# Fitting a minibinder to a YkgJ family protein

A protein surface that mixes oily side chains with charged ones poses a double problem: a binder has to cover the nonpolar patches without stranding charges away from water or a partner. The target here, a YkgJ family cysteine cluster protein from Pyrococcus, presents such a surface to a 65-residue minibinder with three helices and a tail. All structures and binding effects below are computed predictions, and experiments could show otherwise.

Target sequence: MERLLAKINLKTGELDVIDEDFRFKCIDNCGKCCIENDVPLRDEDIERIKELGYDEDYFVDFTKMVYRGSNFLGYTIKKRPFDDACVFLDPETKMCRIYENRPLACRIYPFKLVKHGDELEIYVRDVDCPGINHPEGVPV

Starting binder: NKAEEEFLRHILSPDEFERFYREASERFRKITGKTPEDLTEEEERLLFALMLRLVVREYPPYIEQ

The two are predicted to dock like this:
């Protein structure tokens, strides 16, 4: 199950760490989320990636939309037919070719953010990400 | 605080971080008269709290209720 890591008070900035032992480090040659996730792209994500020199037709799947309830999150990033991986995942090195410019959904992964009034709760999802509890990782 | 700053740097692109940081810093300067270089640790925490509120307000589809 997903696990609560911390709470932040949005008025004061006070951090209440629930899981003091949690550590996270994204392993940039892993690639698991680039294969397993359907990543929605915001307009801002698309614009930023285009500024790197990519054409929309290269990385946007205009046939596949993502919603959460009534909220449109965006069109999905394209995946390659031969390995079903994100077009930006280097198939040899397993590194994201646009890591510093990843879409918001990729930046939040594997975390889940929940707002309750003036509190922001930070969860870690129950997913197969080797960065979760990585001994060289950073705490919340 | 490095924990809050590192979290924000994780979820925001560099351009988004700079944009929200600049907006929060300007609002904070109008209230306190201080630039980010002159803040106490508590004031810096409040600055990052303001940044978080701006991010949560702009990206509600990605923040669950």
């Amino acid at each position: 199950m997903e696990r609560l890591l911390a709470k932040i008070n949005l008025k004061t900035g006070e951090l209440d760490v629930i899981d003091e032992d949690f550590r996270f480090k994204c392993i940039d040659n892993c690639g698991k989320c680039c294969i397993e996730n359907d990543v929605p792209l915001r307009d801002e994500d698309i614009e930023r990636i285009k500024e790197l020199g990519y054409d929309e037709d290269y990385f946007v799947d205009f046939t596949k939309m993502v919603y959460r309830g009534s909220n449109f999150l965006g069109y999905t990033i394209k995946k390659r037919p031969f390995d079903d991986a994100c077009v930006f995942l280097d198939p040899e090195t397993k590194m994201c070719r646009i890591y510093e410019n990843r879409p918001l959904a990729c930046r939040i992964y594997p975390f889940k953010l929940v707002k309750h009034g003036d509190e922001l709760e930070i969860y870690v999802r129950d997913v197969d990400c080797p960065g979760i509890n990585h001994p060289e990782g950073v705490p919340v | 605080n490095k924990a809050e700053e590192e979290f924000l740097r994780h979820i925001l692109s560099p351009d988004e971080f700079e944009r929200f940081y600049r907006e929060a810093s300007e609002r904070f300067r109008k209230i306190t008269g201080k630039t980010p270089e002159d803040l106490t640790e508590e004031e810096e925490r409040l600055l990052f709290a303001l940044m978080l509120r701006l991010v949560v307000r702009e990206y509600p589809p990605y923040i669950e209720q």

Each round makes substitutions in the baseline, the best binder so far.

## The loop after helix 1, helix 3 and the tail

Q: What do L12K, in the loop after helix 1, and R53K, in helix 3, do together?

A: The pair is predicted to impair binding, so the starting design remains the baseline. Beforehand, the L12 backbone hydrogen-bonds to target R107, and R53 rests against target L10. The variant cannot be placed reliably on the target, so its contacts offer no explanation, and neither substitution can be blamed alone.

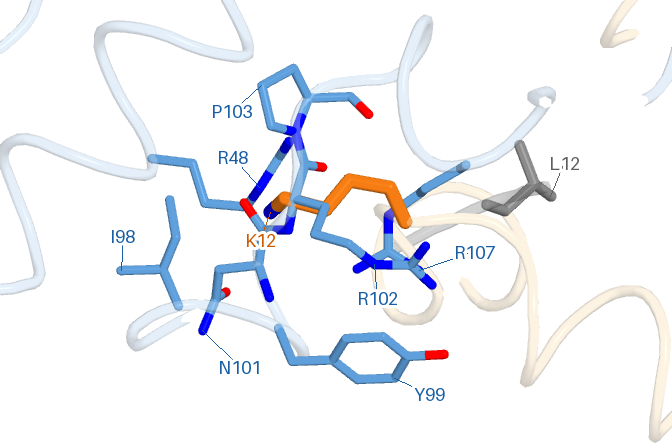
L12K with the variant overlaid on the earlier pose, showing the old side chain in gray, the new in orange and target residues, including R48, R102 and R107, in blue. These views use one predicted model apiece and draw its polar contacts as dashes; the description keeps to bonds found in a majority of the models.

Q: How does P61G, in the tail, affect binding?

A: It is expected to enhance affinity and joins the baseline. Position 61 keeps its backbone hydrogen bond to target R68. Binder Y62 gains contact with target P40, E4 with target G13 and F7 with target L120, while I63 leaves target K115. Removing proline's rigid ring may let the tail settle more comfortably.

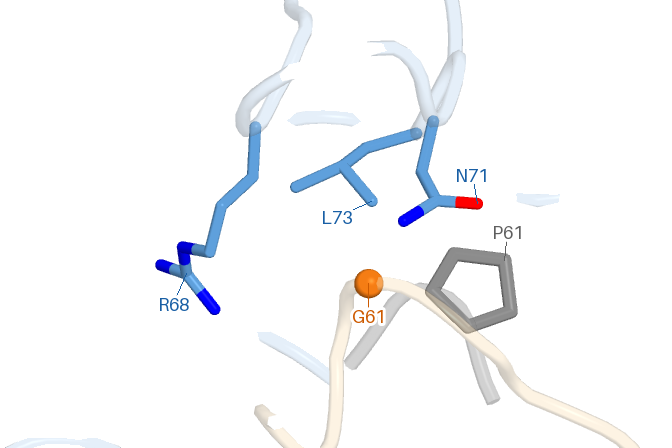
P61G beside target R68, N71 and L73.

Q: What follows from S13L, in the loop after helix 1?

A: The variant is predicted to bind better and becomes the baseline. Serine touches target R48, whereas leucine lies against both R48 and R107, and binder D15 gains a salt bridge to target R48. Arginine has a hydrocarbon stem below its charged tip, and leucine plausibly covers these stems better.

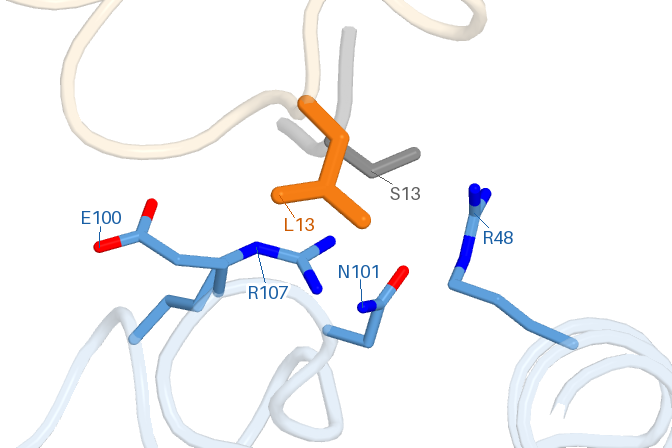
S13L near target R48, E100, N101 and R107.

Q: How does the tail substitution I63V fare?

A: Predicted binding is about the same, and I63 stays. Isoleucine contacts target L113, and valine adds target V114 and K115. Elsewhere, mostly along helix 1, some contacts form and others lapse. Touching more neighbors evidently need not bring a net gain.

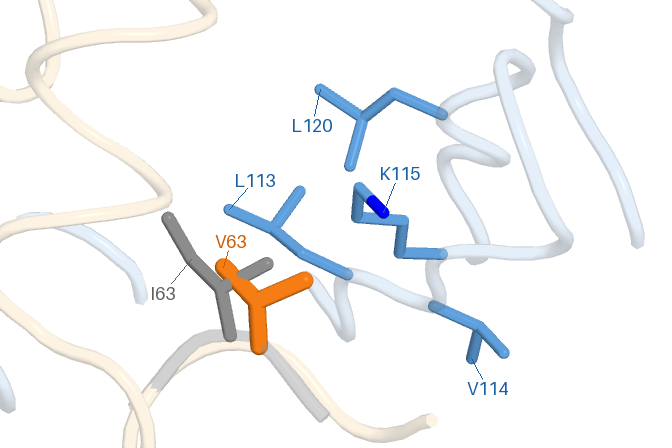
I63V with target L113, V114, K115 and L120.

## Helices 1 and 2

Q: What does L8F do in helix 1?

A: It is predicted to improve binding and is carried forward. Leucine has no lasting contact with the target, but phenylalanine reaches target I8 and L120. Neighboring binder F7 gives up target I8 and picks up F111 and V140. The larger ring probably fills hydrophobic space that leucine leaves open.

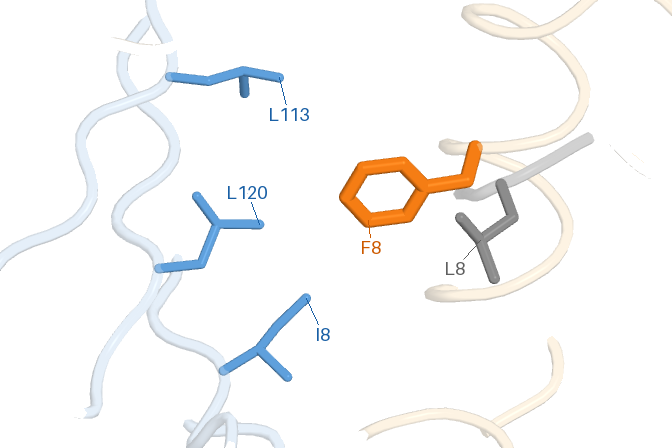
L8F among target I8, L113 and L120.

Q: What is the effect of E18D, in helix 2?

A: Affinity is expected to stay essentially level, so the baseline keeps E18. Neither acid makes a persistent contact with the target, which is probably why shortening the side chain while keeping its charge matters so little.

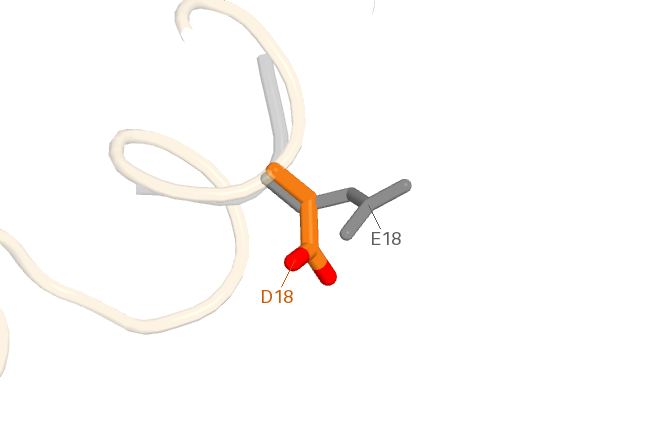
E18D, with no target residue near enough to be shown.

Q: How does the binder respond to E16W, also in helix 2?

A: It is predicted to bind far worse, and the substitution is dropped. Glutamate forms salt bridges with target R42, R48 and R107, despite lying near the like charge of target E44. Tryptophan exchanges these for contact with target L104. Binder H10 and I11 also lose their hydrogen bonds to target R107. A bulky neutral ring seems a poor replacement for an acid among arginines.

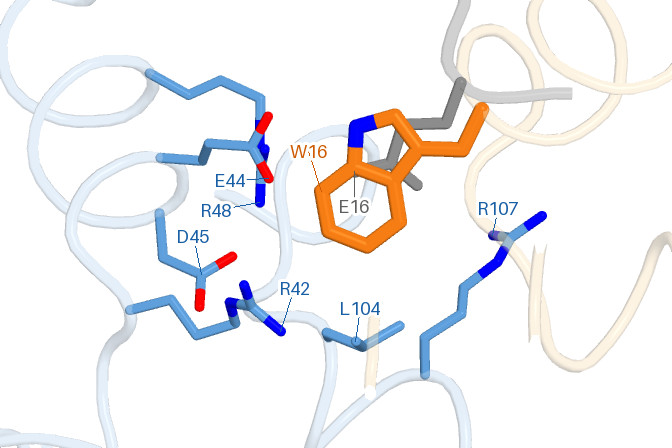
E16W amid target R42, E44, R48, L104 and R107.

Q: What happens with E16D at the same position?

A: This substitution is expected to reduce affinity, so E16 stays. Aspartate keeps the negative charge but only grazes target R42, and the salt bridges disappear. Binder H10 loses its hydrogen bond to target R107, and F7 slips off target L113 and I122. Together with the tryptophan result, this suggests that the site needs both glutamate's charge and its reach.

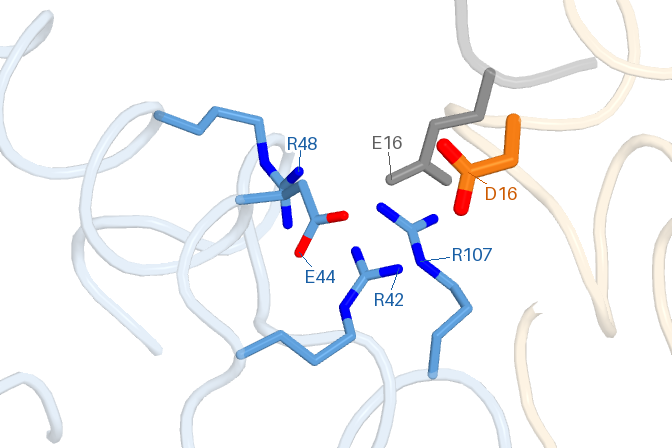
E16D facing target R42, E44, R48 and R107.

Q: What comes of I11E, in helix 1?

A: It is predicted to impair binding severely and is not kept. Isoleucine sits against target I108 while its backbone hydrogen-bonds to target R107. Glutamate does neither and touches target F24 instead. Binder F7 also leaves target L113 and I122, and H10 loses its bond to target R107. The cost of burying a charge against a nonpolar patch may displace this part of the helix.

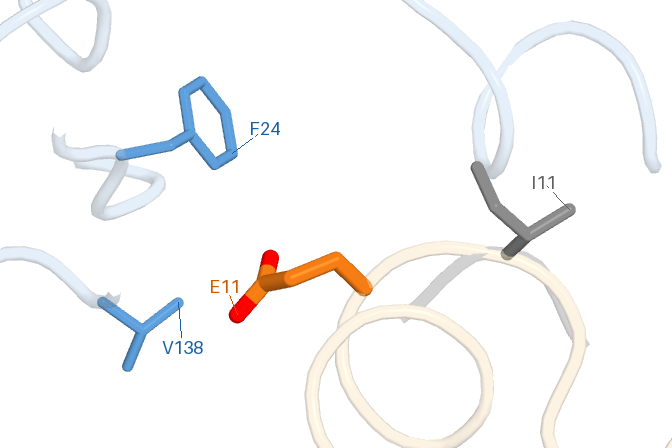
I11E near target F24 and V138, with the old binder overlaid on the new pose.

## Helix 3 and the start of helix 1

Q: How does A49R, in helix 3, change binding?

A: It is expected to reduce affinity sharply, and A49 remains. Alanine nestles against target L10. Arginine instead lies along target K11 and T12 and hydrogen-bonds to the K11 backbone. Helix 1 contacts shift too, with F7 losing target F111 and I122. The long side chain may prevent a close fit, at a cost the new hydrogen bond cannot repay.

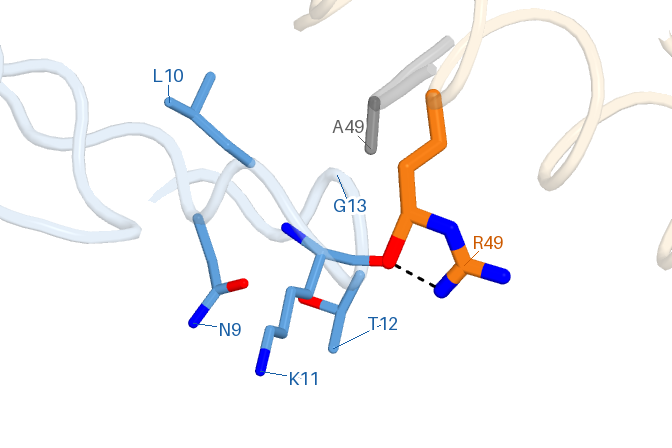
A49R alongside target N9, L10, K11, T12 and G13.

Q: What does L52I do, a turn further along helix 3?

A: The variant is predicted to bind about as well as the baseline, which keeps L52. Both isomers contact target I8 and L10. Although binder F7 loses target V140 and F8 loses target I8, this nonpolar patch appears to accept either branching pattern.

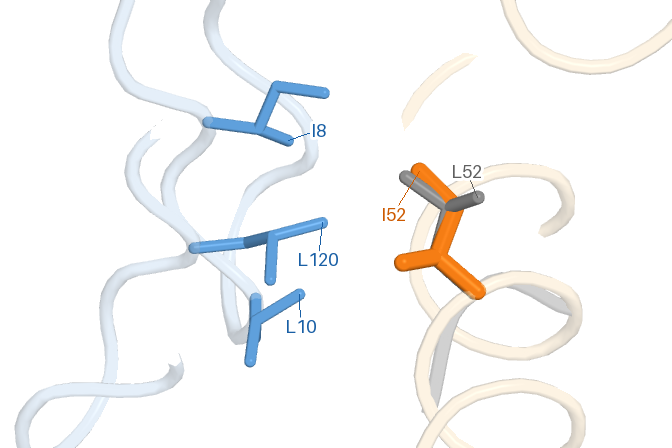
L52I next to target I8, L10 and L120.

Q: What results from combining E6R in helix 1 with L46E in helix 3?

A: The pair is expected to enhance affinity, and both substitutions enter the baseline. Where E6 only brushes target V138, arginine lies against target P139 and hydrogen-bonds to the V140 backbone. Position 46 touches target T12 before and after. Binder F8 also gains target L113, and I11 adds packing against target R107. The arginine contacts are a tempting explanation, but neither substitution is tested alone, so the credit cannot be divided.

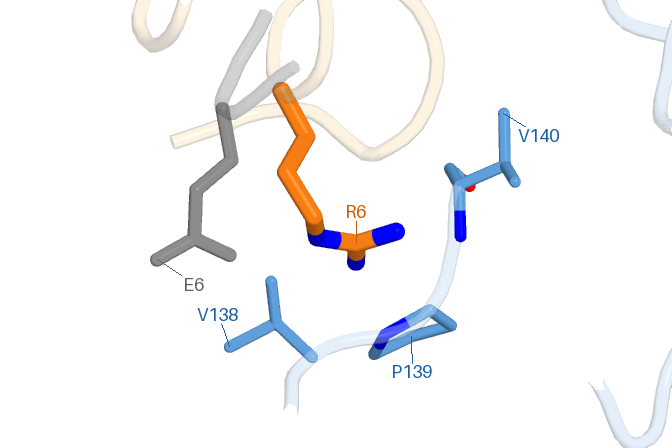
E6R beside target V138, P139 and V140.

## The tail

Q: How do Y62F and I63V behave together in the tail?

A: They leave predicted affinity roughly unchanged, and neither is adopted. Phenylalanine preserves tyrosine's packing with target P40, R42, L73, L104, A105 and I108, but lacks the hydroxyl to bond with the L73 backbone. Valine again adds target V114 and K115 to the L113 contact.

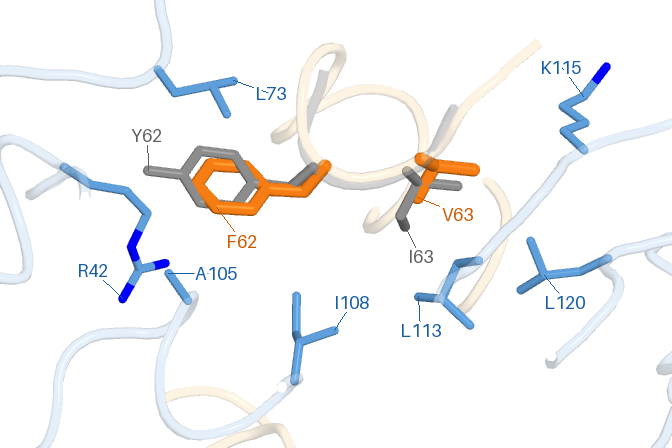
Y62F and I63V with target R42, L73, A105, I108, L113 and K115.

Q: What does Y62F do by itself?

A: Binding is again predicted to be similar, so Y62 stays. The ring keeps the same neighbors, while the hydrogen bond to target L73 disappears. The hydroxyl therefore seems dispensable, and valine is unlikely to be masking a penalty in the paired round.

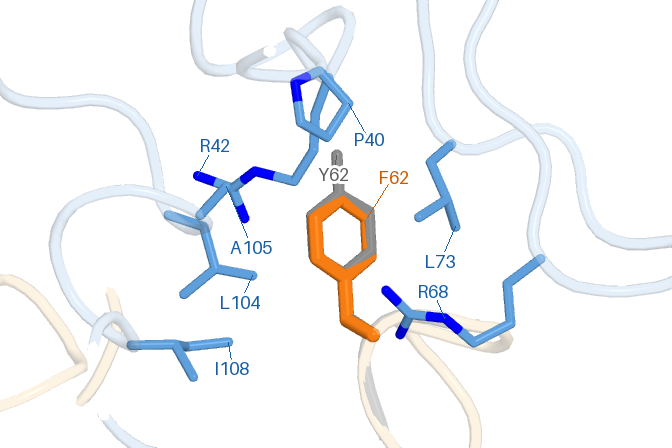
Y62F surrounded by target P40, R42, L73, L104, A105 and I108.

Q: What is the effect of Y59I, just past helix 3?

A: Little change in affinity is expected, and the baseline retains Y59. Tyrosine hydrogen-bonds to target R42 and leans on R42 and L104, whereas isoleucine keeps only L104. Binder Y62 also loses its bond to target L73, while I63 gains target K115. These hydrogen bonds may be worth little more than the bonds to water that would replace them.

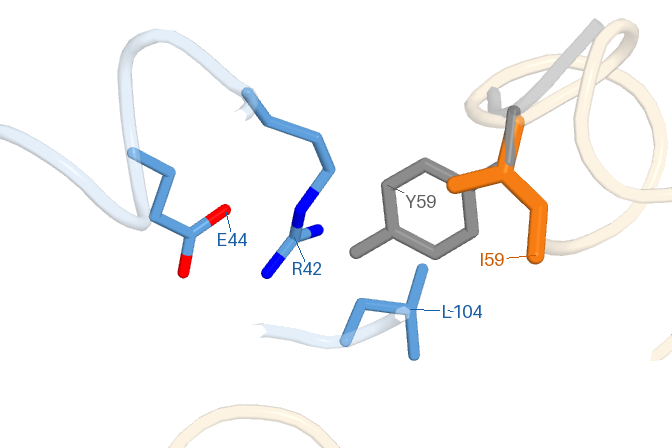
Y59I near target R42, E44 and L104.

Q: How does G61F fare in the tail?

A: It is predicted to bind about equally well, so G61 remains. The backbone bond to target R68 persists, and the ring adds contacts with target N71 and L73, but binder Y62 loses its hold on target P40 and L73. Gains and losses may cancel. Since glycine and phenylalanine perform alike, the earlier benefit at this position more likely comes from removing proline than from small size.

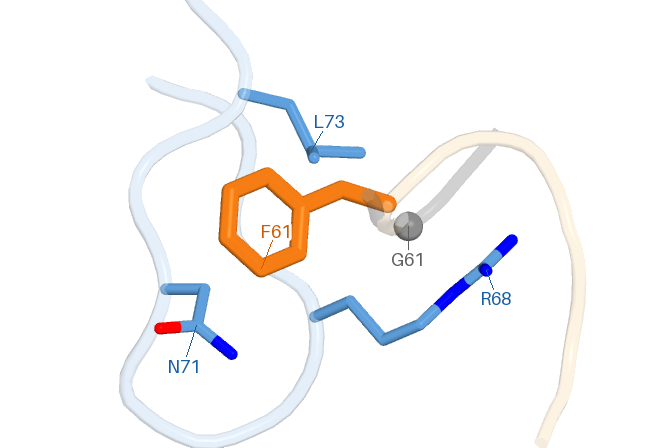
G61F beside target R68, N71 and L73.

## The whole interface

The best design carries E6R, L8F, S13L, L46E and P61G. It is predicted to bind far better than the starting binder, and its interface is modelled with confidence.

Best binder: NKAEERFFRHILLPDEFERFYREASERFRKITGKTPEDLTEEEERELFALMLRLVVREYPGYIEQ

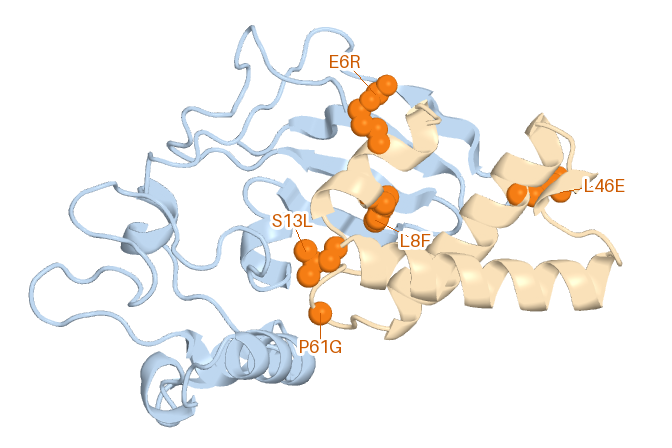
The whole final complex, with the target in pale blue, the binder in pale orange and side chains that differ from the start as orange spheres.

The predictions favor glutamate at binder position 16, where it reaches target R42, R48 and R107, supported by leucine at 13 against the arginines. Along helix 1 they favor a nonpolar residue at 11 for target I108 and an aromatic ring at 8, beside F7, for the patch formed by target I8, L113 and L120. Helix 3 appears best served by a small side chain at 49, with either leucine or isoleucine at 52. Arginine at 6 and glutamate at 46 are favored as a pair.

In the tail, the predictions accept glycine or phenylalanine at 61, tyrosine or phenylalanine at 62, tyrosine or isoleucine at 59, and isoleucine or valine at 63. Binder E64 forms modelled salt bridges with target R68 and K112, though no round tests its importance. The choices to avoid, by these predictions, are a shorter acid or a bulky neutral ring at 16, an acid at 11, a long charged side chain at 49, proline at 61, and lysines at 12 and 53 together.